# A minibinder against an Asgard gelsolin-like domain

The target is a gelsolin-like domain-containing protein from the Asgard group.

Target sequence: MVEAFEIDSDAKLTETKARASTIDTEKVLVFIDHDEKTIYLWRGAKAELFKKLMGTRVAAKLSHNYPKYRIRPITEGSEPAAFLDLLGIKRT

Starting binder sequence: NKKAKKALEKFLDELEEIVDEEDDYDKLLEKAKKLAEKLIKENKGLKSKSFAFIILAFIGLLYDFEGVTEIQKEFIKEFINVVREDLQ

Backbone model:
């Protein structure tokens, strides 16, 4: 099961859908993969600096709730295969 | 702003050394807080909006760490990486 959240400039999480259409170059997103016990912090290439930094803070706070989970930061354009597979994004 | 960029680059270098050298999380946090205080004190009057935002974000990250265990280093390393990318 995968949960998805969008991070705003106030370091607040808003629930969204764990699917390819949620990806947006101006957003910072968090995906929690409960099957792999991994939290992906995805940063859009055009996201504002402040939002990117708040994403790091949010990921740190989430680690309190998920102490055995691995945190994987992702920069747009450098997504690992496991992340793309998670969202059903076809690699070419 | 060249002055802000130089101050931040020095700060990030020193912060990275603390993260690499310090194994005690409480001491790591203490050293990181003192480094942030030093940065603020040494750059009073520096008028850079991005400088202020970066410092505030770092201070917030440190407060988020109170009670957190061994993952603190990874989040500090991520902070360093994000800021370094912005400075380029």
């Amino acid at each position: 099961m995968v949960e998805a959240f969008e991070i705003d400039s106030d370091a607040k999480l808003t629930e969204t859908k764990a699917r390819a259409s949620t990806i947006d170059t101006e957003k910072v997103l968090v995906f929690i993969d409960h099957d792999e016990k991994t939290i992906y912090l995805w940063r859009g290439a055009k996201a504002e600096l402040f939002k990117k930094l708040m994403g790091t803070r949010v990921a740190a706070k989430l680690s309190h709730n998920y102490p055995k989970y691995r945190i994987r930061p992702i920069t747009e354009g450098s997504e690992p295969a496991a992340f793309l597979d998670l969202l059903g994004i076809k690699r070419t | 702003n060249k002055k802000a960029k130089k101050a931040l680059e020095k700060f990030l270098d020193e912060l990275e050394e603390i993260v690499d050298e310090e194994d005690d999380y409480d001491k790591l946090l203490e050293k990181a807080k003192k480094l942030a205080e030093k940065l603020i004190k040494e750059n009073k009057g520096l008028k850079s909006k991005s400088f202020a935002f970066i410092i505030l974000a770092f201070i917030g990250l440190l407060y988020d760490f109170e009670g957190v265990t061994e993952i603190q280093k990874e989040f500090i390393k991520e902070f360093i990486n994000v800021v370094r990318e912005d400075l380029q």

All structures and binding changes described here are computed predictions, not laboratory measurements.

## The binder's fourth helix

Step 1 is D86V, and the short version is likely worse binding. The edit replaces an acid near the end of the binder's helix 4 with a small hydrophobic group. Neither version can be placed reliably on the target, so contacts cannot explain the decline. The start remains the best design so far.

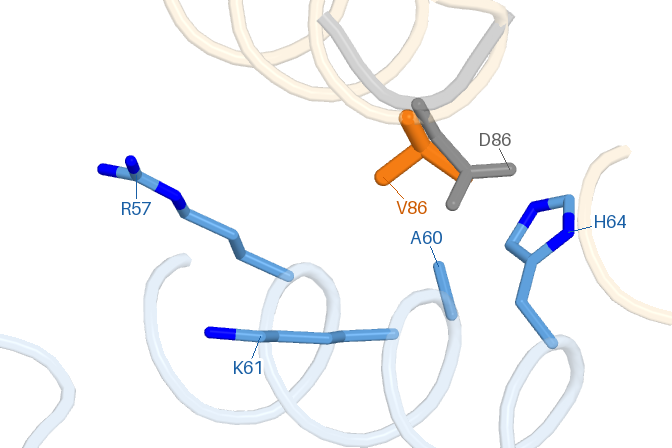
D86V near target Arg57, Ala60, Lys61 and His64, with the old binder laid onto the new pose; close-ups show the old side chain in gray, the new in orange and target residues in blue. The close-ups each come from a single predicted structure, whose polar contacts are dashed; the text goes by what most predictions agree on, which may be fewer bonds.

In step 2, provided F79Q+D86S is present, the binder's hold on the target is expected to stay about the same. Both helix 4 positions become neutral and polar, and the binding arrangement remains uncertain. The pair is set aside.

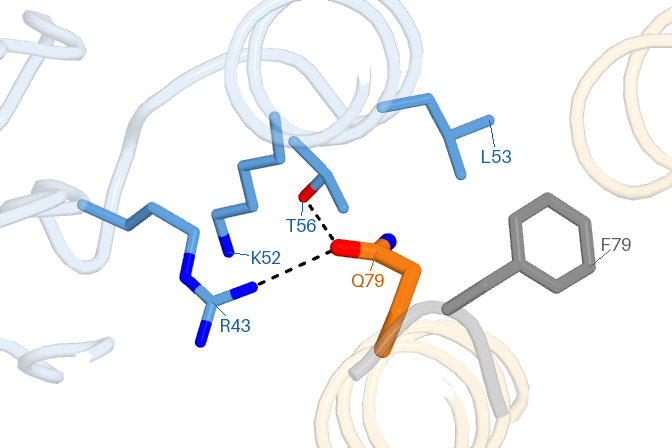
F79Q with target Arg43, Lys52, Leu53 and Thr56.

It is the V68A+V83L variant that step 3 assesses, and its predicted binding is on par with the start's. Shrinking a loop side chain and enlarging one in helix 4 still yields no well-defined complex, and neither edit is kept.

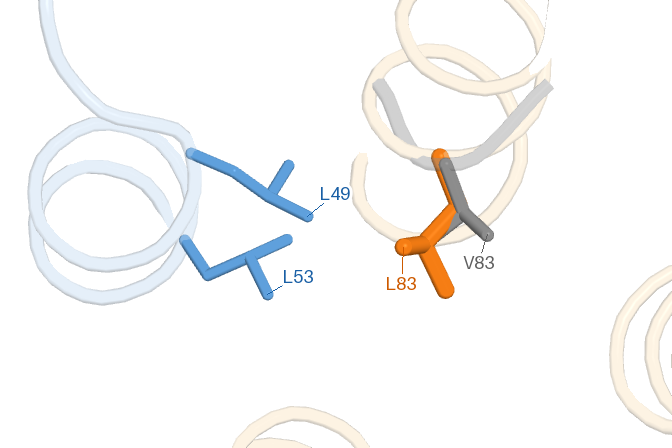
V83L with target Leu49 and Leu53.

Relative to the best design so far, F79M in step 4 makes a better predicted binder. The complex now takes a definite shape, with binder Met79 lying against Lys52, Leu53 and Thr56 on a target helix. A flexible methionine may fit this surface more easily than a rigid ring, although flexible glutamine brings no gain alongside D86S. F79M is carried forward.

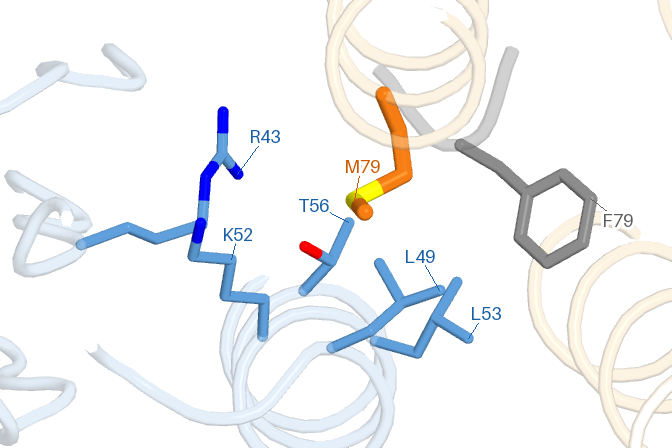
F79M among target Arg43, Leu49, Lys52, Leu53 and Thr56.

## The face formed by helices 3 and 4

When introduced in step 5, G60I+F75I is predicted to impair binding severely. Beforehand, binder Gly60 in helix 3 just grazes target Arg57, while binder Phe75 in helix 4 rests against target Leu41, Thr56, Ile71 and Pro73. Afterward the binder has no reliable placement. Added bulk at 60, the missing ring at 75 or both could be responsible, and the pair is dropped.

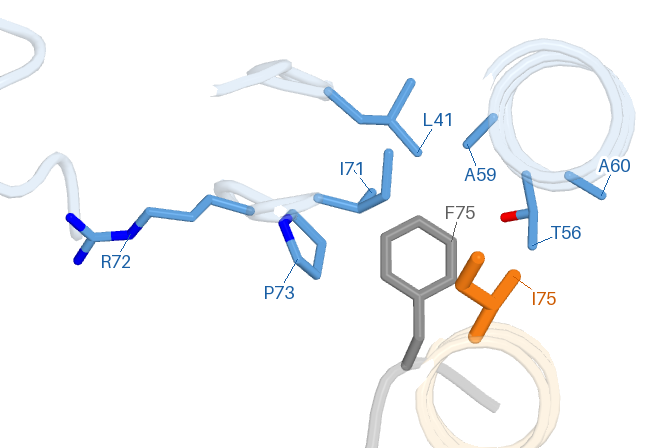
F75I among target Leu41, Thr56, Ile71 and Pro73.

For E78F, step 6, the short version is likely much worse binding. Binder Glu78 in helix 4 forms a salt bridge with Arg43 and touches Pro73, both on target strands. Phenylalanine cannot supply that charge pairing, which may be why the modelled complex becomes uncertain. Glutamate stays.

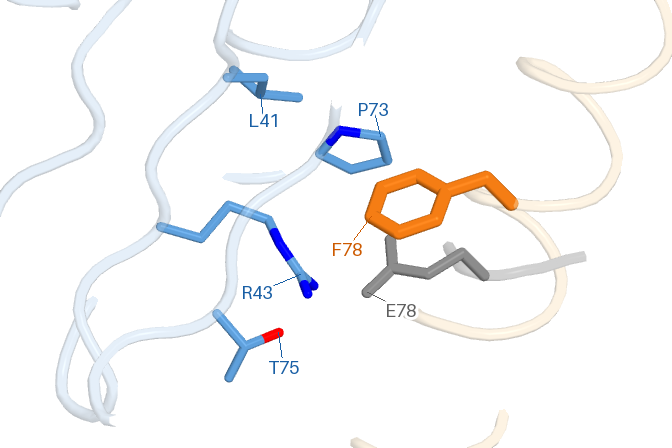
E78F with target Leu41, Arg43, Pro73 and Thr75.

With I54M present in step 7, the binder's hold is expected to loosen. Binder Ile54 in helix 3 nestles against target Leu49 and Leu53, whereas the methionine variant cannot be positioned with confidence. Both side chains are hydrophobic, so isoleucine's compact, branched shape probably matters. It is retained.

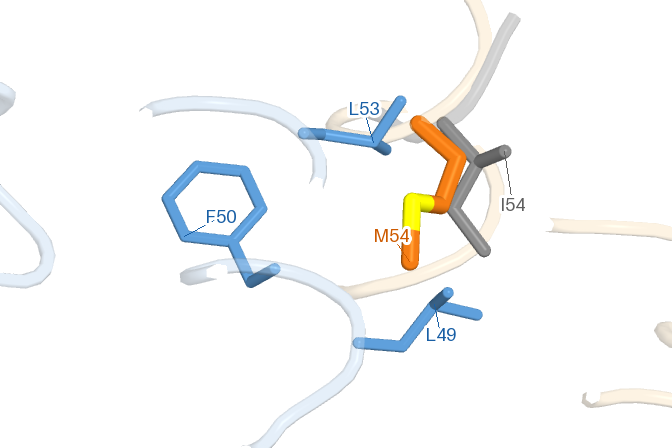
I54M with target Leu49, Phe50 and Leu53.

Step 8 assesses F53D+E78K, whose predicted binding is far weaker than that of the best design so far. Binder Phe53 in helix 3 only brushes target Phe50 before the edit, while binder Glu78 pairs with target Arg43. Lysine could repel that arginine, and aspartate may suit an aromatic neighbor poorly. The variant has no dependable arrangement, the two effects cannot be separated, and both edits are discarded.

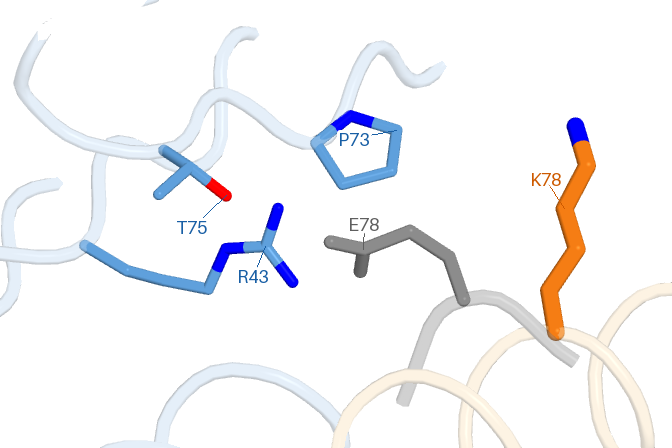
E78K with target Arg43, Pro73 and Thr75.

Relative to the best design so far, F65S+V82Q in step 9 makes a much poorer predicted binder. Binder Phe65 in helix 3 covers target Ala60, and binder Val82 in helix 4 sits at the fringe of target Arg43, Leu49 and Lys52. Making both polar leaves the complex ill defined, perhaps through lost hydrophobic contact. Neither edit is kept.

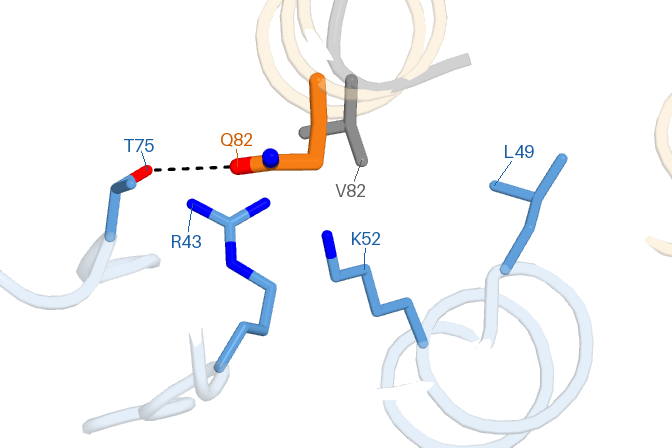
V82Q with target Arg43, Leu49, Lys52 and Thr75.

Introduced in step 10, I54Y greatly impairs modelled binding. The isoleucine's contacts with target Leu49 and Leu53 again give way to an uncertain placement. Tyrosine fares worse than methionine, suggesting that this spot has little room for longer or bulkier groups. The binder keeps Ile54.

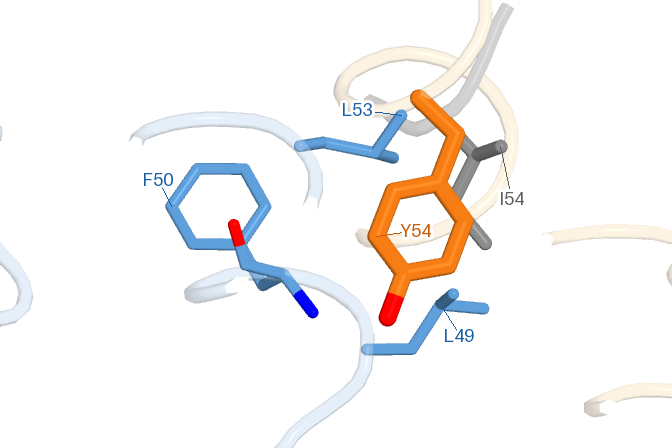
I54Y with target Leu49, Phe50 and Leu53.

## The target's strands and the neighboring helix

Step 11 is F75I+E78D, and in short, binding is likely better. Binder Ile75 keeps the ring's contacts with target Ile71 and Pro73 but gives up Leu41 and Thr56. Binder Asp78 preserves both the salt bridge to target Arg43 and the contact with Pro73.

Elsewhere, binder Ser50 gains target Phe50, and binder Val82 settles against target Arg43 and Lys52. Binder Phe58, Met79 and Val83 lose contact with target Leu53, Lys52 and Leu49, respectively. The smaller side chains may let the helices seat differently, though neither edit can take sole credit. Both are carried forward, and the tolerance of Ile75 here casts suspicion on G60I in step 5.

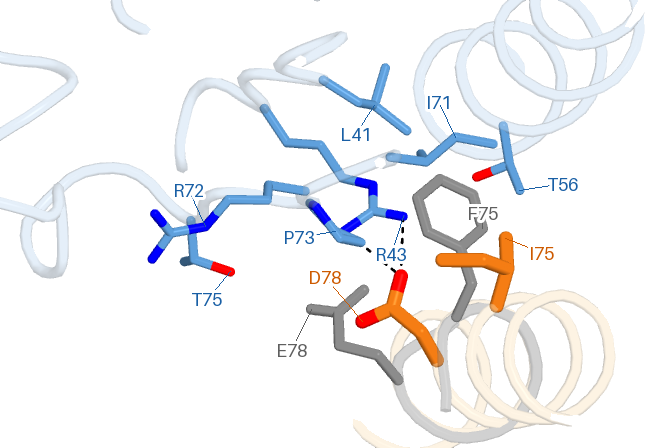
F75I+E78D among target Leu41, Arg43, Thr56, Ile71 and Pro73.

In step 12, provided F65N is present, the binder's hold is predicted to loosen sharply. Binder Phe65 lies over target Ala60 and makes a backbone hydrogen bond to target His64. Asparagine scarcely reaches Ala60, and the bond disappears. Binder Ser50 and Ile54 also lose target Phe50, and binder Glu66 loses target His64. The ring appears to steady helix 3 along its length, and it stays.

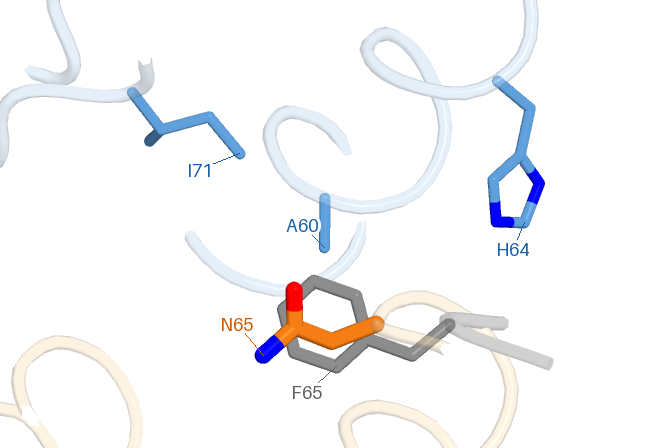
F65N with target Ala60, His64 and Ile71.

It is M79E that step 13 assesses, and its computed binding is stronger than that of the best design so far. Binder Glu79 retains methionine's contacts with target Leu53 and Thr56, and adds a hydrogen bond to Thr56 and a salt bridge to target Arg43. Its methylene groups seem to provide the packing while its carboxylate finds polar partners. The similarly shaped glutamine of step 2 lacks that charge, though it also sits in a different background. M79E is carried forward.

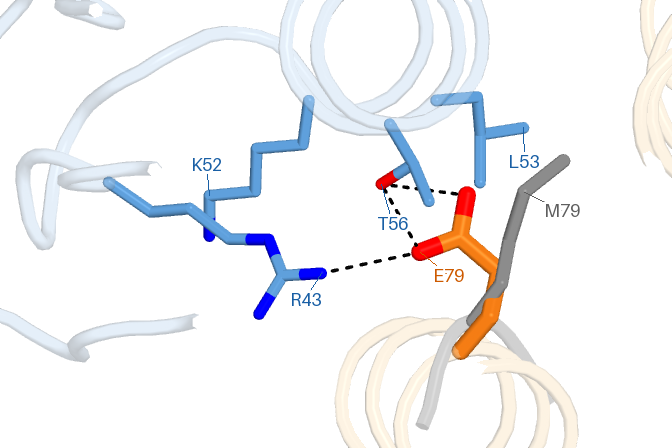
M79E with target Arg43, Lys52, Leu53 and Thr56.

Relative to the best design so far, S50T in step 14 makes a roughly equivalent predicted binder. Either side chain at this helix 3 position touches target Phe50, so the extra methyl group apparently adds little. Serine is kept.

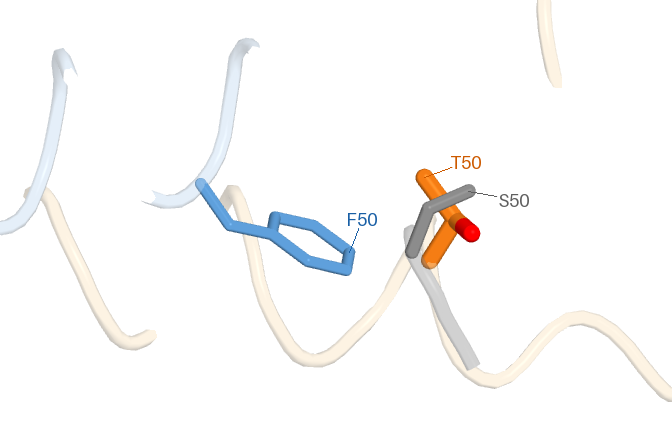
S50T beside target Phe50.

When introduced in step 15, I75S is expected to impair binding heavily. The binder exchanges nonpolar contact with target Ile71 for a hydrogen bond to that residue's backbone. Binder Phe53, Asp64 and Phe65 gain contacts with target Leu53, Arg57 and Ile71, respectively. However, binder Asp78 loses its salt bridge to target Arg43, and binder Glu79 and Asp86 lose target Leu53 and Leu49. The gains on helix 3 seem not to repay the losses on helix 4, and Ile75 stays.

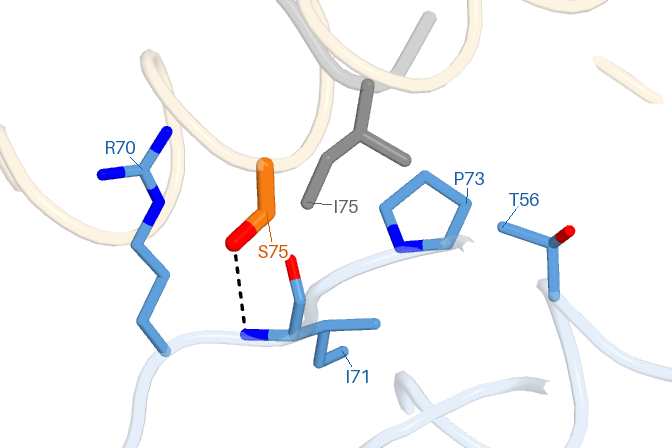
I75S with target Thr56, Arg70, Ile71 and Pro73.

## Around target Arg57 and Ile71

The short version for L61N, step 16, is likely much worse binding. Both side chains at this helix 3 position meet target Thr56 and Arg57, and binder Phe65 even gains contact with Thr56. Yet binder Ala57 loses target Leu53, binder Asp64 loses target Lys61, and the salt bridge from binder Glu79 to target Arg43 breaks. Leucine's nonpolar bulk may set the spacing that these other contacts need. The edit is dropped.

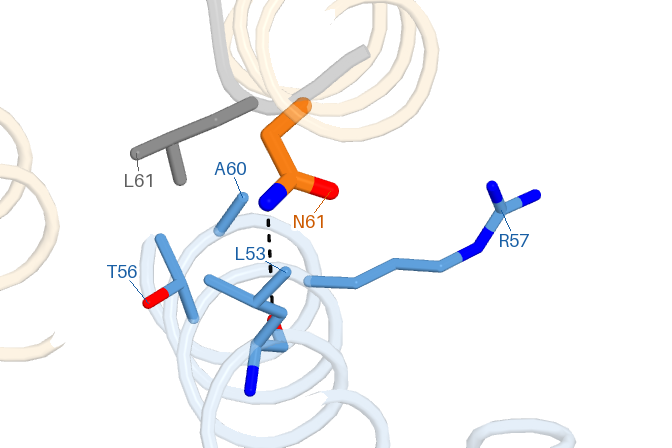
L61N with target Leu53, Thr56, Arg57 and Ala60.

With I75M+D78E present in step 17, the modelled hold loosens greatly. Binder Met75 reaches target Pro73 as well as Ile71, but binder Glu78 only skims target Arg43, where aspartate forms a salt bridge. Binder Ala57 also loses target Leu53. Since Glu78 makes that bridge in an earlier design, the suitable length of acid probably depends on its neighbors. Neither edit is kept.

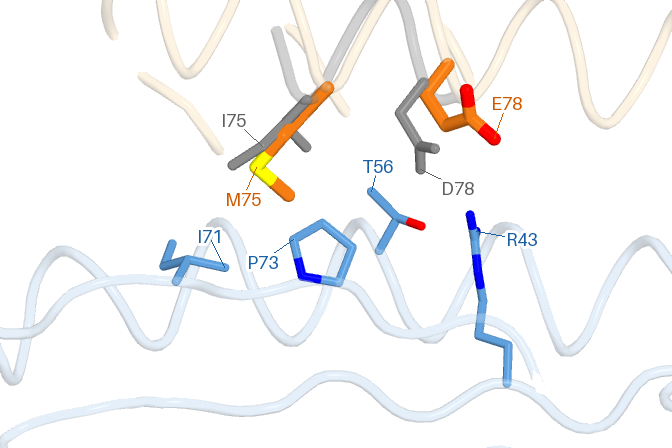
I75M+D78E with target Arg43, Thr56, Ile71 and Pro73.

Step 18 assesses A57N+I71E, and its predicted binding is stronger than that of the best design so far. In helix 3, binder Asn57 keeps alanine's contact with target Leu53 and adds a hydrogen bond to target Arg57. In helix 4, binder Ile71 has no consistent partner, whereas Glu71 lies along target Arg70 and hydrogen-bonds to the backbone of target Ile71. These additions plausibly outweigh a lost contact between binder Ile54 and target Leu53. Both edits are carried forward, their separate contributions unknown.

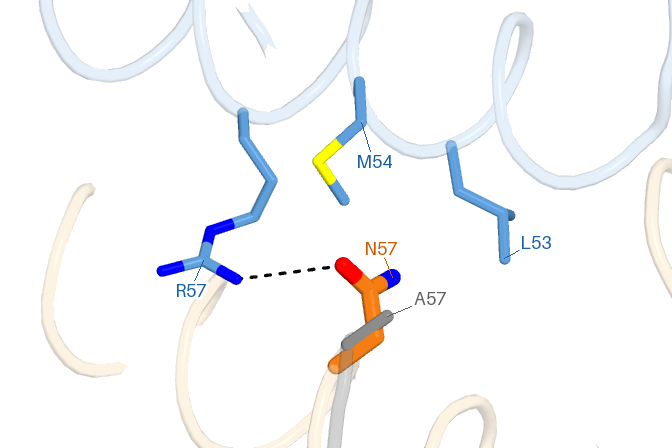
A57N with target Leu53, Met54 and Arg57.

Relative to the best design so far, L61K+D64V in step 19 makes a far poorer predicted binder. Before the edits, binder Leu61 rests against target Thr56 and Arg57. Binder Asp64 forms a salt bridge with that arginine, touches target Lys61 and makes a backbone hydrogen bond to target His64. The variant has no trustworthy placement, perhaps because it adds a positive charge and removes a negative one opposite a basic surface. The pair is discarded.

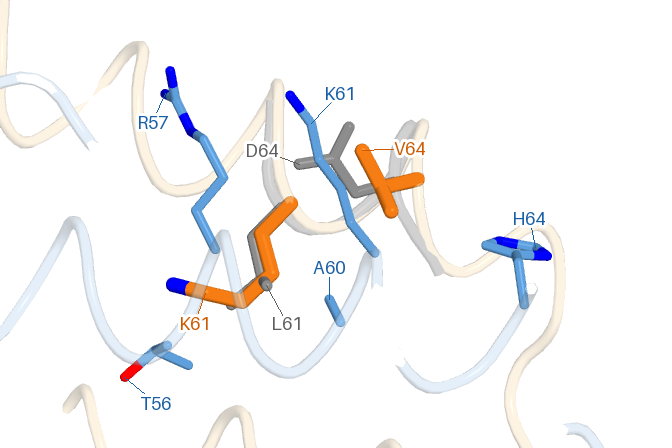
L61K+D64V with target Thr56, Arg57, Ala60, Lys61 and His64.

## The whole interface

The best design overall comes from step 18. It differs from the start by A57N+I71E+F75I+E78D+F79E and is predicted to bind far better, through a confidently modelled interface.

Final binder sequence: NKKAKKALEKFLDELEEIVDEEDDYDKLLEKAKKLAEKLIKENKGLKSKSFAFIILNFIGLLYDFEGVTEEQKEIIKDEINVVREDLQ

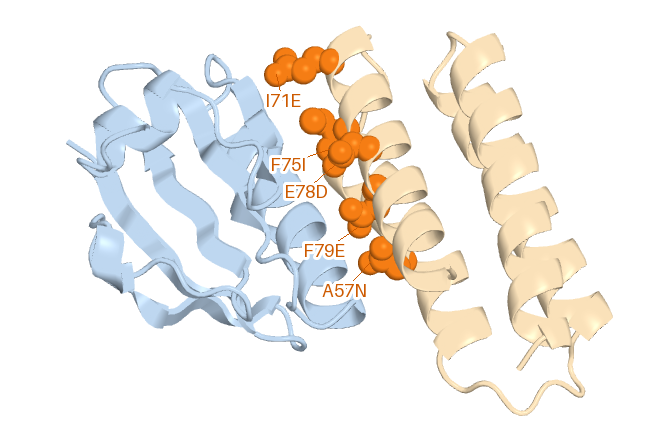
The whole final complex, with the target in pale blue, the binder in pale orange and side chains that differ from the start as orange spheres.

The predictions favor a binder whose helices 3 and 4 combine well-fitted hydrophobic groups with acids facing the target's arginines. On the hydrophobic side, they favor a compact, branched Ile54 against target Leu49 and Phe50, an aliphatic Leu61 against target Thr56 and Arg57, an aromatic Phe65 over target Ala60 and Ile71, and Ile75 against that same isoleucine.

On the polar side, they favor binder Asp78 and Glu79 sharing target Arg43, with the clearest single-edit evidence at 79. Binder Asp64 and Asn57 engage target Arg57, and binder Glu71 reaches the strand backbone beside target Arg70, though these three are tested only in paired edits. Binder position 50 accepts serine or threonine about equally.

The predictions disfavor longer or bulkier side chains at binder position 54, small polar ones at 61, 65 or 75, and loss of the acid at 78. Paired edits also argue, less firmly, against bulk at 60 and against lysine opposite target Arg43 or Arg57. New hydrogen bonds are favored where the hydrophobic core of the interface and its salt bridges survive alongside them.